# Nanobody swaps against a Bacillota amidohydrolase

The target is a putative amidohydrolase (omega amidase) from Bacillota, possibly one domain of it.

Target sequence: MDKIKVAAVQMPTVADKMENVRAVKDYLDKLKDYKPDFVVLPEMFCCPYQTSNFPVYAEKDGGPVWTQLSEYARQYGIYLIGGSVPEKDDQGSVYNTSYIFDRQGKQTGKHRKVHLFDIDIIGGQNF

Starting nanobody, numbered sequentially along the chain: QVQLVETGGGLVQAGGSLRLSCAASGNDSIVLARGWYRQAPGKQRELVAAILMPGELRYADSVQGRFTISRDNAKNAVYLQMNSLTPEDTAVYFCNANHLGLSGRFRAVDYWGQGTQVTVSS

The predicted pose of the binder on its target:
């Protein structure tokens, strides 16, 4: 293999979080013959892209979306850049987070963009 | 923005060795791969060796067993040790970094050095 292959997925997003995650499998199946080294999912691929949705869809690190992305990377033998998903921490902050997995499904990277929404800010009626 | 600077090229007799170095500076994204490509006169640029993500190594068939890619994360540097060189290895060698840009749409971006000449005489 004399080149590095990167495939970027473009996919529509529906309201059901796990339906979006399951749909990734169909794209990975279509990419099998291309034999990509890296597959890149879209930003916020698992929820409709409106900031009011991000706290509702957010999961802690290691949750169901993370787990399925890890399993896809292992099952298909790819480096998977999981686009981004809303992630929440124990303090109620919500992040736009990209998880990166190697061919064994081990997380090898995590990249948080600027805070999307802080749950405590909604409760702070000082504005 | 990533800037790449190659060093270590030169003239060497067949059977000899060279070590190329590539220092990277700048930061704005996720590294997918670091590597070396080469281009001989009249030929297309071809992959020589790469490190994918944290550690998977890849070599072109023509250099397997003779060349070794390695990295020093503290110096943000990648090296190519080239042993048992032949005149067919004569080329301009380019350092490469493939990054994932996180601004706007996620897409892969290649950064290239200016190249360093390697000439192997018979």
């Amino acid at each position: 293999m004399d080149k590095i292959k990167v495939a970027a997925v473009q996919m529509p997003t529906v309201a059901d979080k796990m339906e979006n995650v399951r749909a990734v499998k169909d794209y990975l199946d279509k990419l099998k013959d291309y034999k990509p080294d890296f597959v890149v999912l879209p930003e916020m691929f698992c929820c409709p892209y409106q900031t009011s949705n991000f706290p509702v869809y957010a999961e802690k690190d290691g949750g169901p979306v993370w787990t399925q992305l890890s399993e896809y990377a292992r099952q298909y033998g790819i480096y998977l850049i999981g686009g981004s998903v809303p992630e929440k921490d124990d303090q109620g902050s919500v992040y736009n987070t990209s998880y990166i997995f190697d061919r064994q499904g081990k997380q090898t990277g995590k990249h948080r963009k600027v805070h999307l929404f802080d749950i405590d800010i909604i409760g702070g009626q000082n504005f | 923005q990533v800037q790449l600077v190659e060093t270590g090229g030169g003239l060497v007799q067949a059977g000899g060795s060279l070590r190329l170095s590539c220092a990277a500076s700048g930061n704005d994204s996720i590294v997918l791969a670091r590597g070396w490509y080469r281009q001989a006169p009249g030929k297309q640029r071809e992959l020589v060796a790469a490190i994918l993500m944290p550690g998977e190594l890849r070599y072109a068939d023509s250099v397997q067993g003779r060349f070794t890619i390695s990295r020093d994360n503290a110096k943000n540097a990648v090296y190519l040790q080239m042993n048992s060189l032949t005149p067919e290895d004569t080329a301009v060698y380019f350092c490469n970094a493939n990054h994932l840009g996180l601004s706007g749409r996620f897409r892969a971006v290649d950064y290239w050095g200016q190249g360093t000449q390697v000439t192997v005489s018979s």

All structures and binding changes here are computational predictions, not measurements.

## CDR2 and the loops around it

How does L52F/R58N/L102I fare? Binder L52 rests against target I4, D37, F38 and Y79, R58 forms a salt bridge with target D37, and L102's backbone hydrogen-bonds to target K113.

Prediction: The calculation disfavors it. F52 loses target I4, N58 has no steady partner, and I102 only grazes target K113. Any of these losses could contribute.

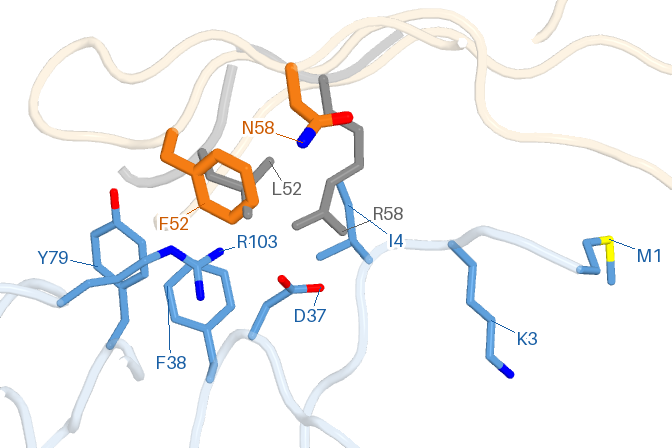
L52F/R58N near target I4, D37, F38 and Y79, with old side chains gray, new ones orange and target residues blue. Throughout, dashed lines are the polar contacts of just the one model drawn; some don't hold up in repeat predictions, and the text doesn't count them.

What about L32I/A33V/R105E/F106L? Binder L32 contacts target F38 and I81, and F106 covers target V40, E43, G83 and S84. A33 and R105 make only glancing contact.

Prediction: This mutant is strongly disfavored. No reliable pose emerges, so contacts cannot explain why.

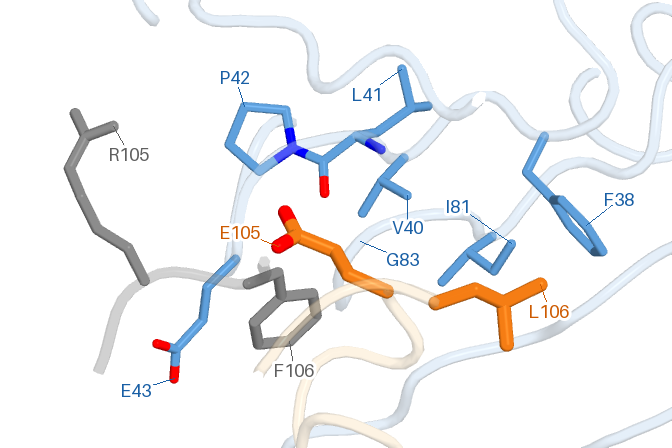
F106L/R105E overlaid on the working design's pose, near target V40, E43 and G83.

Does L52I alone matter, where the leucine meets target I4, D37, F38 and Y79?

Prediction: Yes, it is disfavored. I52 loses target D37, and neighboring M53 loses target I100. Branching closer to the backbone may fit this site less well.

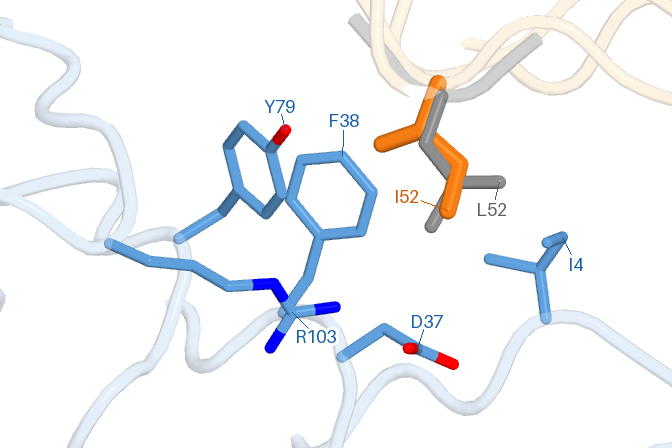
L52I beside target I4, D37, F38 and Y79.

What follows from L32P/L102E/F106G, at positions touching target F38, K113 and V40, respectively?

Prediction: The calculation heavily disfavors it and cannot place the binder confidently. Lost hydrophobic bulk or altered loop shape could be responsible.

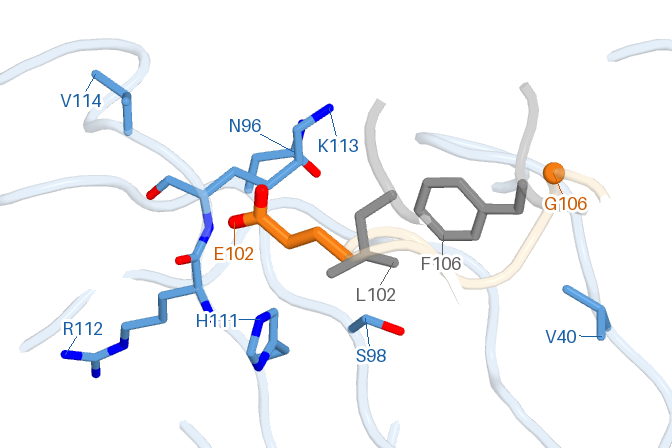
F106G/L102E overlaid on the working design's pose, near target V40, H111 and K113.

## CDR3 and the interface rim

Binder R105 brushes target Q10, while S29 and D110 lack steady partners. What does S29G/R105G/D110N do?

Prediction: It is favored and becomes the working design. G105 skims target E43 and K113, and F106 gains target P42, though M53 and A108 lose contacts. CDR3 may settle differently, but no single swap can be credited.

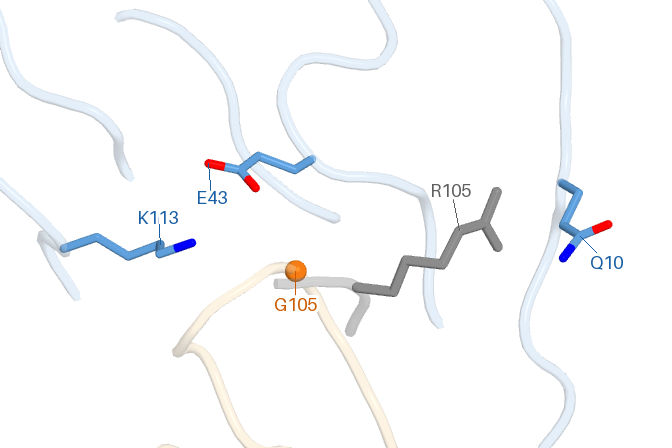
R105G with target Q10, E43 and K113.

How does P54V/L100Y/G105E compare? Binder P54 touches target Y79 and T108, L100 lies against target V40 and I81, and G105 is peripheral.

Prediction: The calculation has no real preference, so the working design stays. V54 and Y100 keep the same partners. Gains at binder M53 may offset losses at L102 and F106.

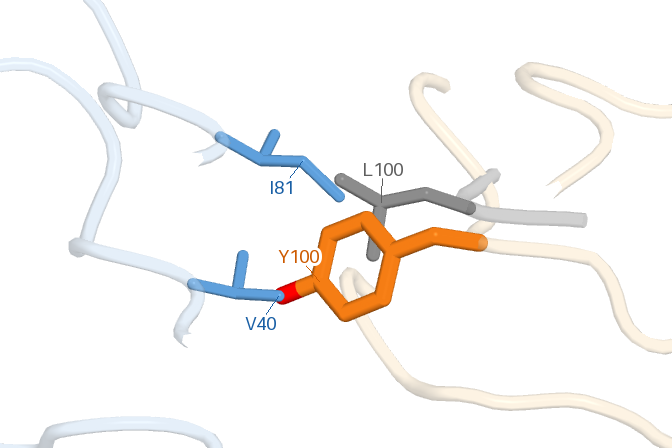
L100Y against target V40 and I81.

And L32Y/E56H/F106I? Binder L32 contacts target V6, F38 and I81, E56 bonds with target Y79 and R103, and F106 covers the patch around target V40.

Prediction: It is sharply disfavored, with no dependable pose. Crowding at 32, a lost salt bridge at 56 and ring removal at 106 are all possible causes.

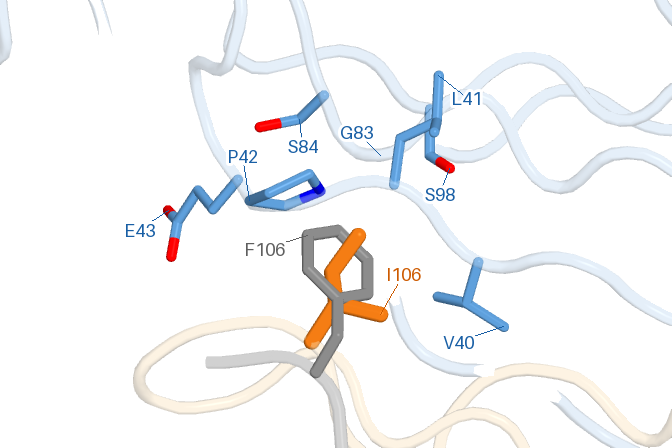
F106I overlaid on the working design's pose, near target V40, P42 and G83.

What happens with L52R/L102K/F106Y? Binder L52 sits by target F38 and Y79, L102 by target H111 and K113, and F106 by target V40 and G83.

Prediction: The calculation strongly disfavors this mutant and finds no convincing pose. Replacing leucines with positive charges near target R103 and K113 may be costly.

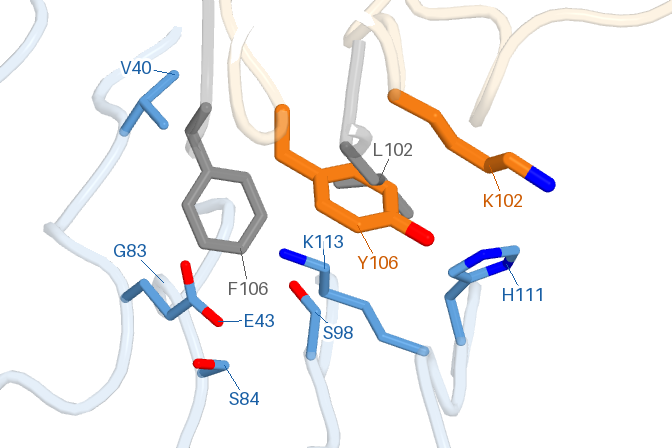
F106Y/L102K overlaid on the working design's pose, near target V40, G83 and K113.

How about M53L/P54A/F106Y? Binder M53 grazes target F38 and Y79, P54 meets target Y79 and T108, and F106 lies over target V40 and G83.

Prediction: The calculation favors these swaps, and they carry forward. L53 settles against target F38 and Y79, A54 retains target Y79, and Y106 hydrogen-bonds to the backbone of target G83. Closer packing or the added hydroxyl may help. Tyrosine at 106 alone probably does not explain the previous result.

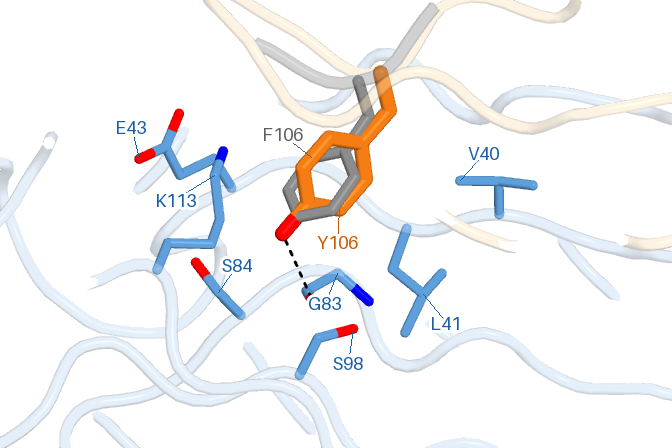
F106Y among target V40, E43 and G83.

Binder D28, in CDR1, has no steady target contact. What does D28A change?

Prediction: The result is about even, as might be expected without a partner, and the swap is not kept. A28 also makes no lasting contact.

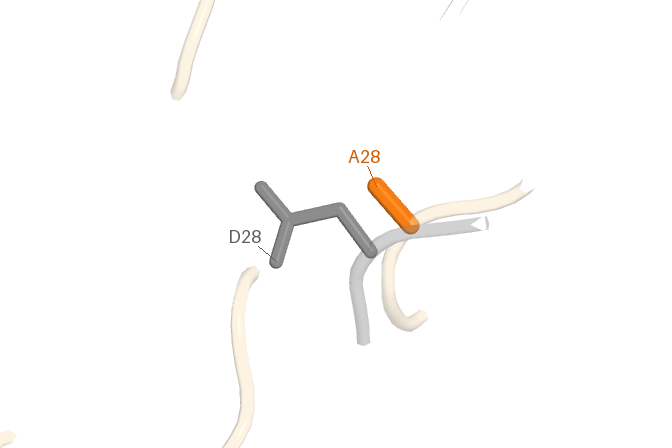
D28A, with no target residue close enough to draw.

Binder N98, in CDR3, lightly touches target I4 and V6. How does N98L fare?

Prediction: It is favored and joins the working design. L98 brushes target I4, V6 and F38, a nonpolar setting that plausibly suits leucine better than an amide. Y106 loses its hydrogen bond to target G83, suggesting that bond is dispensable.

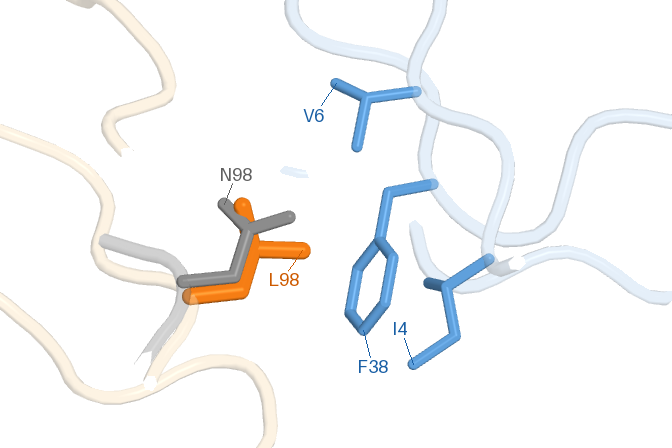
N98L near target I4, V6 and F38.

What of D28A/G101L/S103D/G105P? Among these binder residues, only G105 reaches the target, faintly, at K113.

Prediction: Favored by the calculation, the whole set is kept. None of the new residues has a steady partner, so contacts do not explain the gain. Proline might stiffen CDR3.

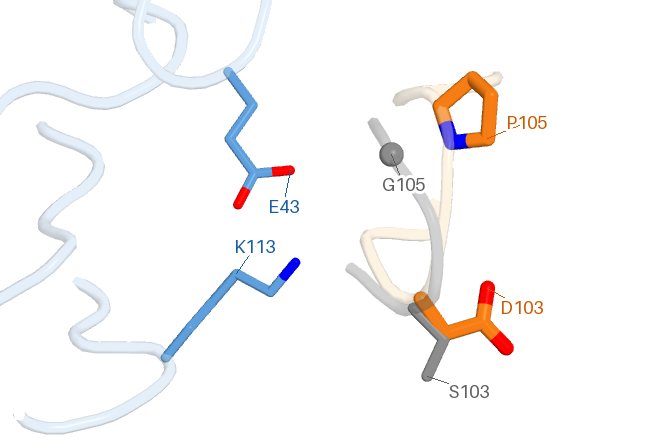
G105P/S103D near target E43 and K113.

## The target's hydrophobic strands

Binder A50, in CDR2, just reaches target I4. What is the effect of A50D?

Prediction: The swap is disfavored. D50 still grazes target I4, while L52 loses target D37 and E56 loses its packing against target Y79. A carboxylate is probably poorly accommodated beside this nonpolar residue.

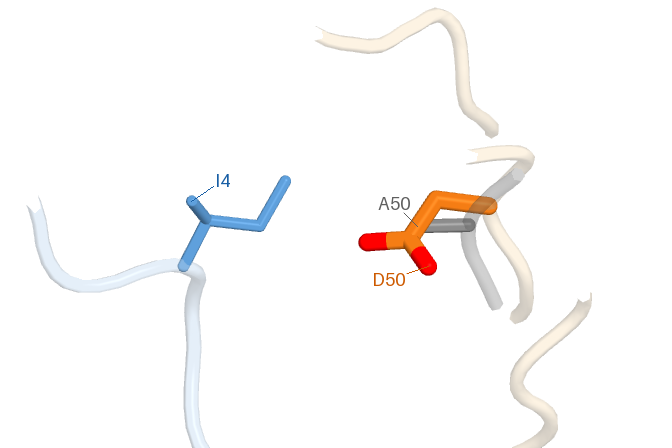
A50D beside target I4.

Where does A33Y/L98M/L100M/Y106N land? Binder A33 and L98 skim target I4, L100 contacts target V40 and I81, and Y106 covers target V40, E43 and G83.

Prediction: The calculation disfavors it. Y33 presses against target I4 and F38, and N106 hydrogen-bonds to target K113. However, M100 loses target I81 and the ring contacts at 106 disappear, which may outweigh those gains.

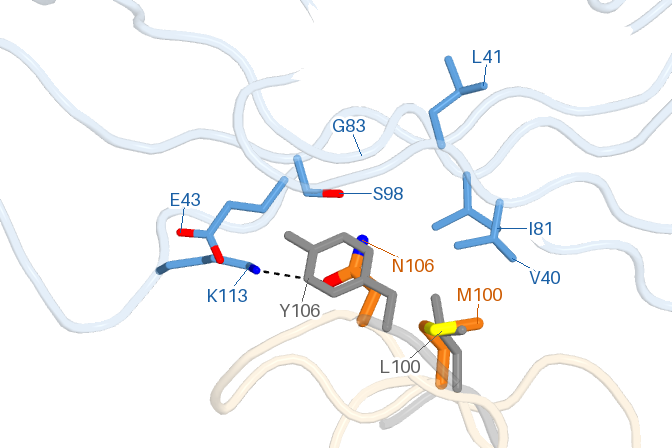
Y106N/L100M near target V40, I81 and K113.

Binder L53 lies against target F38 and Y79, its backbone hydrogen-bonded to the latter. What does the reversal L53M do?

Prediction: It is essentially neutral, and L53 stays. M53 keeps both neighbors and adds target I100 but lacks the hydrogen bond. Either hydrophobic side chain seems to serve.

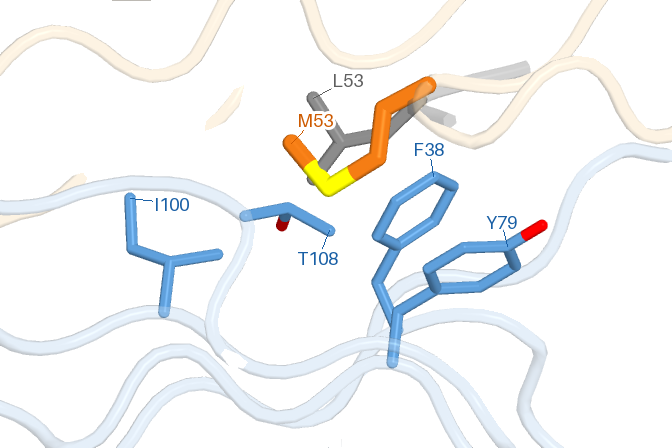
L53M with target F38, Y79 and I100.

How does L52K fare, given the leucine's contacts with target I4, D37, F38 and Y79?

Prediction: It is strongly disfavored, despite a new salt bridge to target D37. K52 loses target I4 and approaches the positive target R103. Repulsion and the cost of burying a charge likely exceed the bridge's benefit.

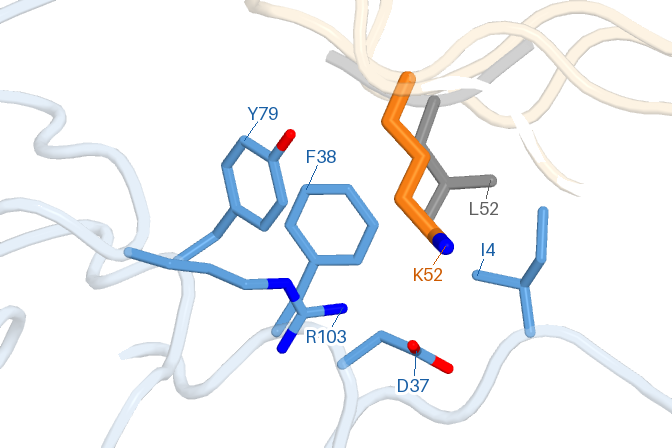
L52K among target I4, D37, Y79 and R103.

What does L32S/L53Q/L100P bring? Together, these binder leucines cover target F38, V40, Y79 and I81.

Prediction: The calculation disfavors it by a wide margin. S32 retains target F38, but Q53 loses it while hydrogen-bonding to target T108, and P100 loses target V40. Reduced hydrophobic coverage is a likely cause.

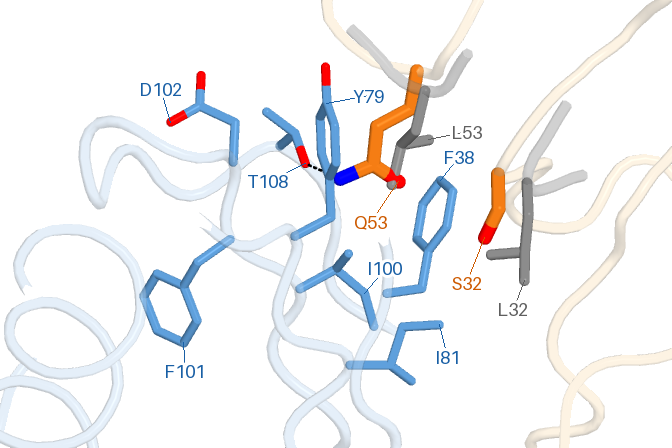
L53Q/L32S near target F38, Y79 and T108.

And L52F/E56W/Y106R? Binder L52 meets target I4 and F38, E56 bonds with target Y79 and R103, and Y106 rests on target V40, E43 and G83.

Prediction: This mutant is heavily disfavored and has no trustworthy pose. Extra bulk in CDR2, the missing salt bridge or the lost ring at 106 could each contribute.

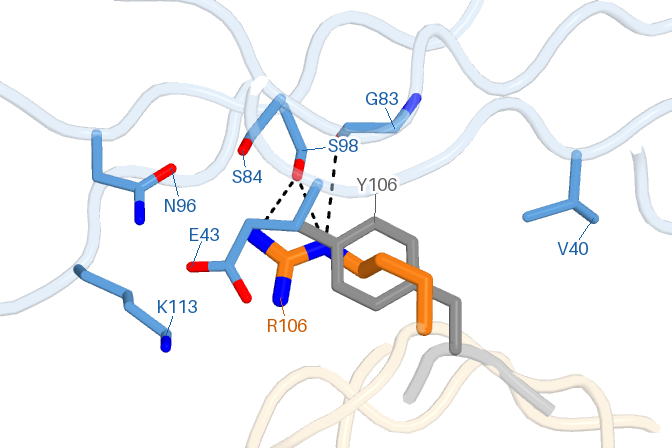
Y106R overlaid on the working design's pose, near target V40, E43 and K113.

## The whole interface

The best design carries D28A/S29G/M53L/P54A/N98L/G101L/S103D/R105P/F106Y/D110N, and the calculation strongly favors it over the start, with a confidently predicted interface.

Final sequence: QVQLVETGGGLVQAGGSLRLSCAASGNAGIVLARGWYRQAPGKQRELVAAILLAGELRYADSVQGRFTISRDNAKNAVYLQMNSLTPEDTAVYFCNALHLLLDGPYRAVNYWGQGTQVTVSS

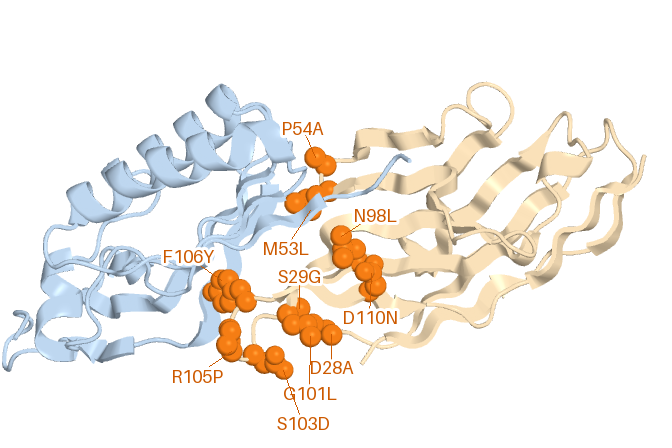
The final complex, with the target pale blue, the binder pale orange and changed side chains as orange spheres.

The predictions favor hydrophobic coverage of target I4, V6, F38, V40, Y79 and I81. On the binder, that means leucine at 52 and 98, and leucine or methionine at 53. Combined swaps suggest, less directly, leucine at 32, leucine or tyrosine at 100, and an aromatic ring at 106.

Around this core, the favored designs keep binder E56 paired with target Y79 and R103, R58 with target D37, and the backbone of L102 with target K113. The predictions argue against aspartate at binder position 50, lysine or isoleucine at 52, and trading hydrophobic contact for an isolated salt bridge or hydrogen bond.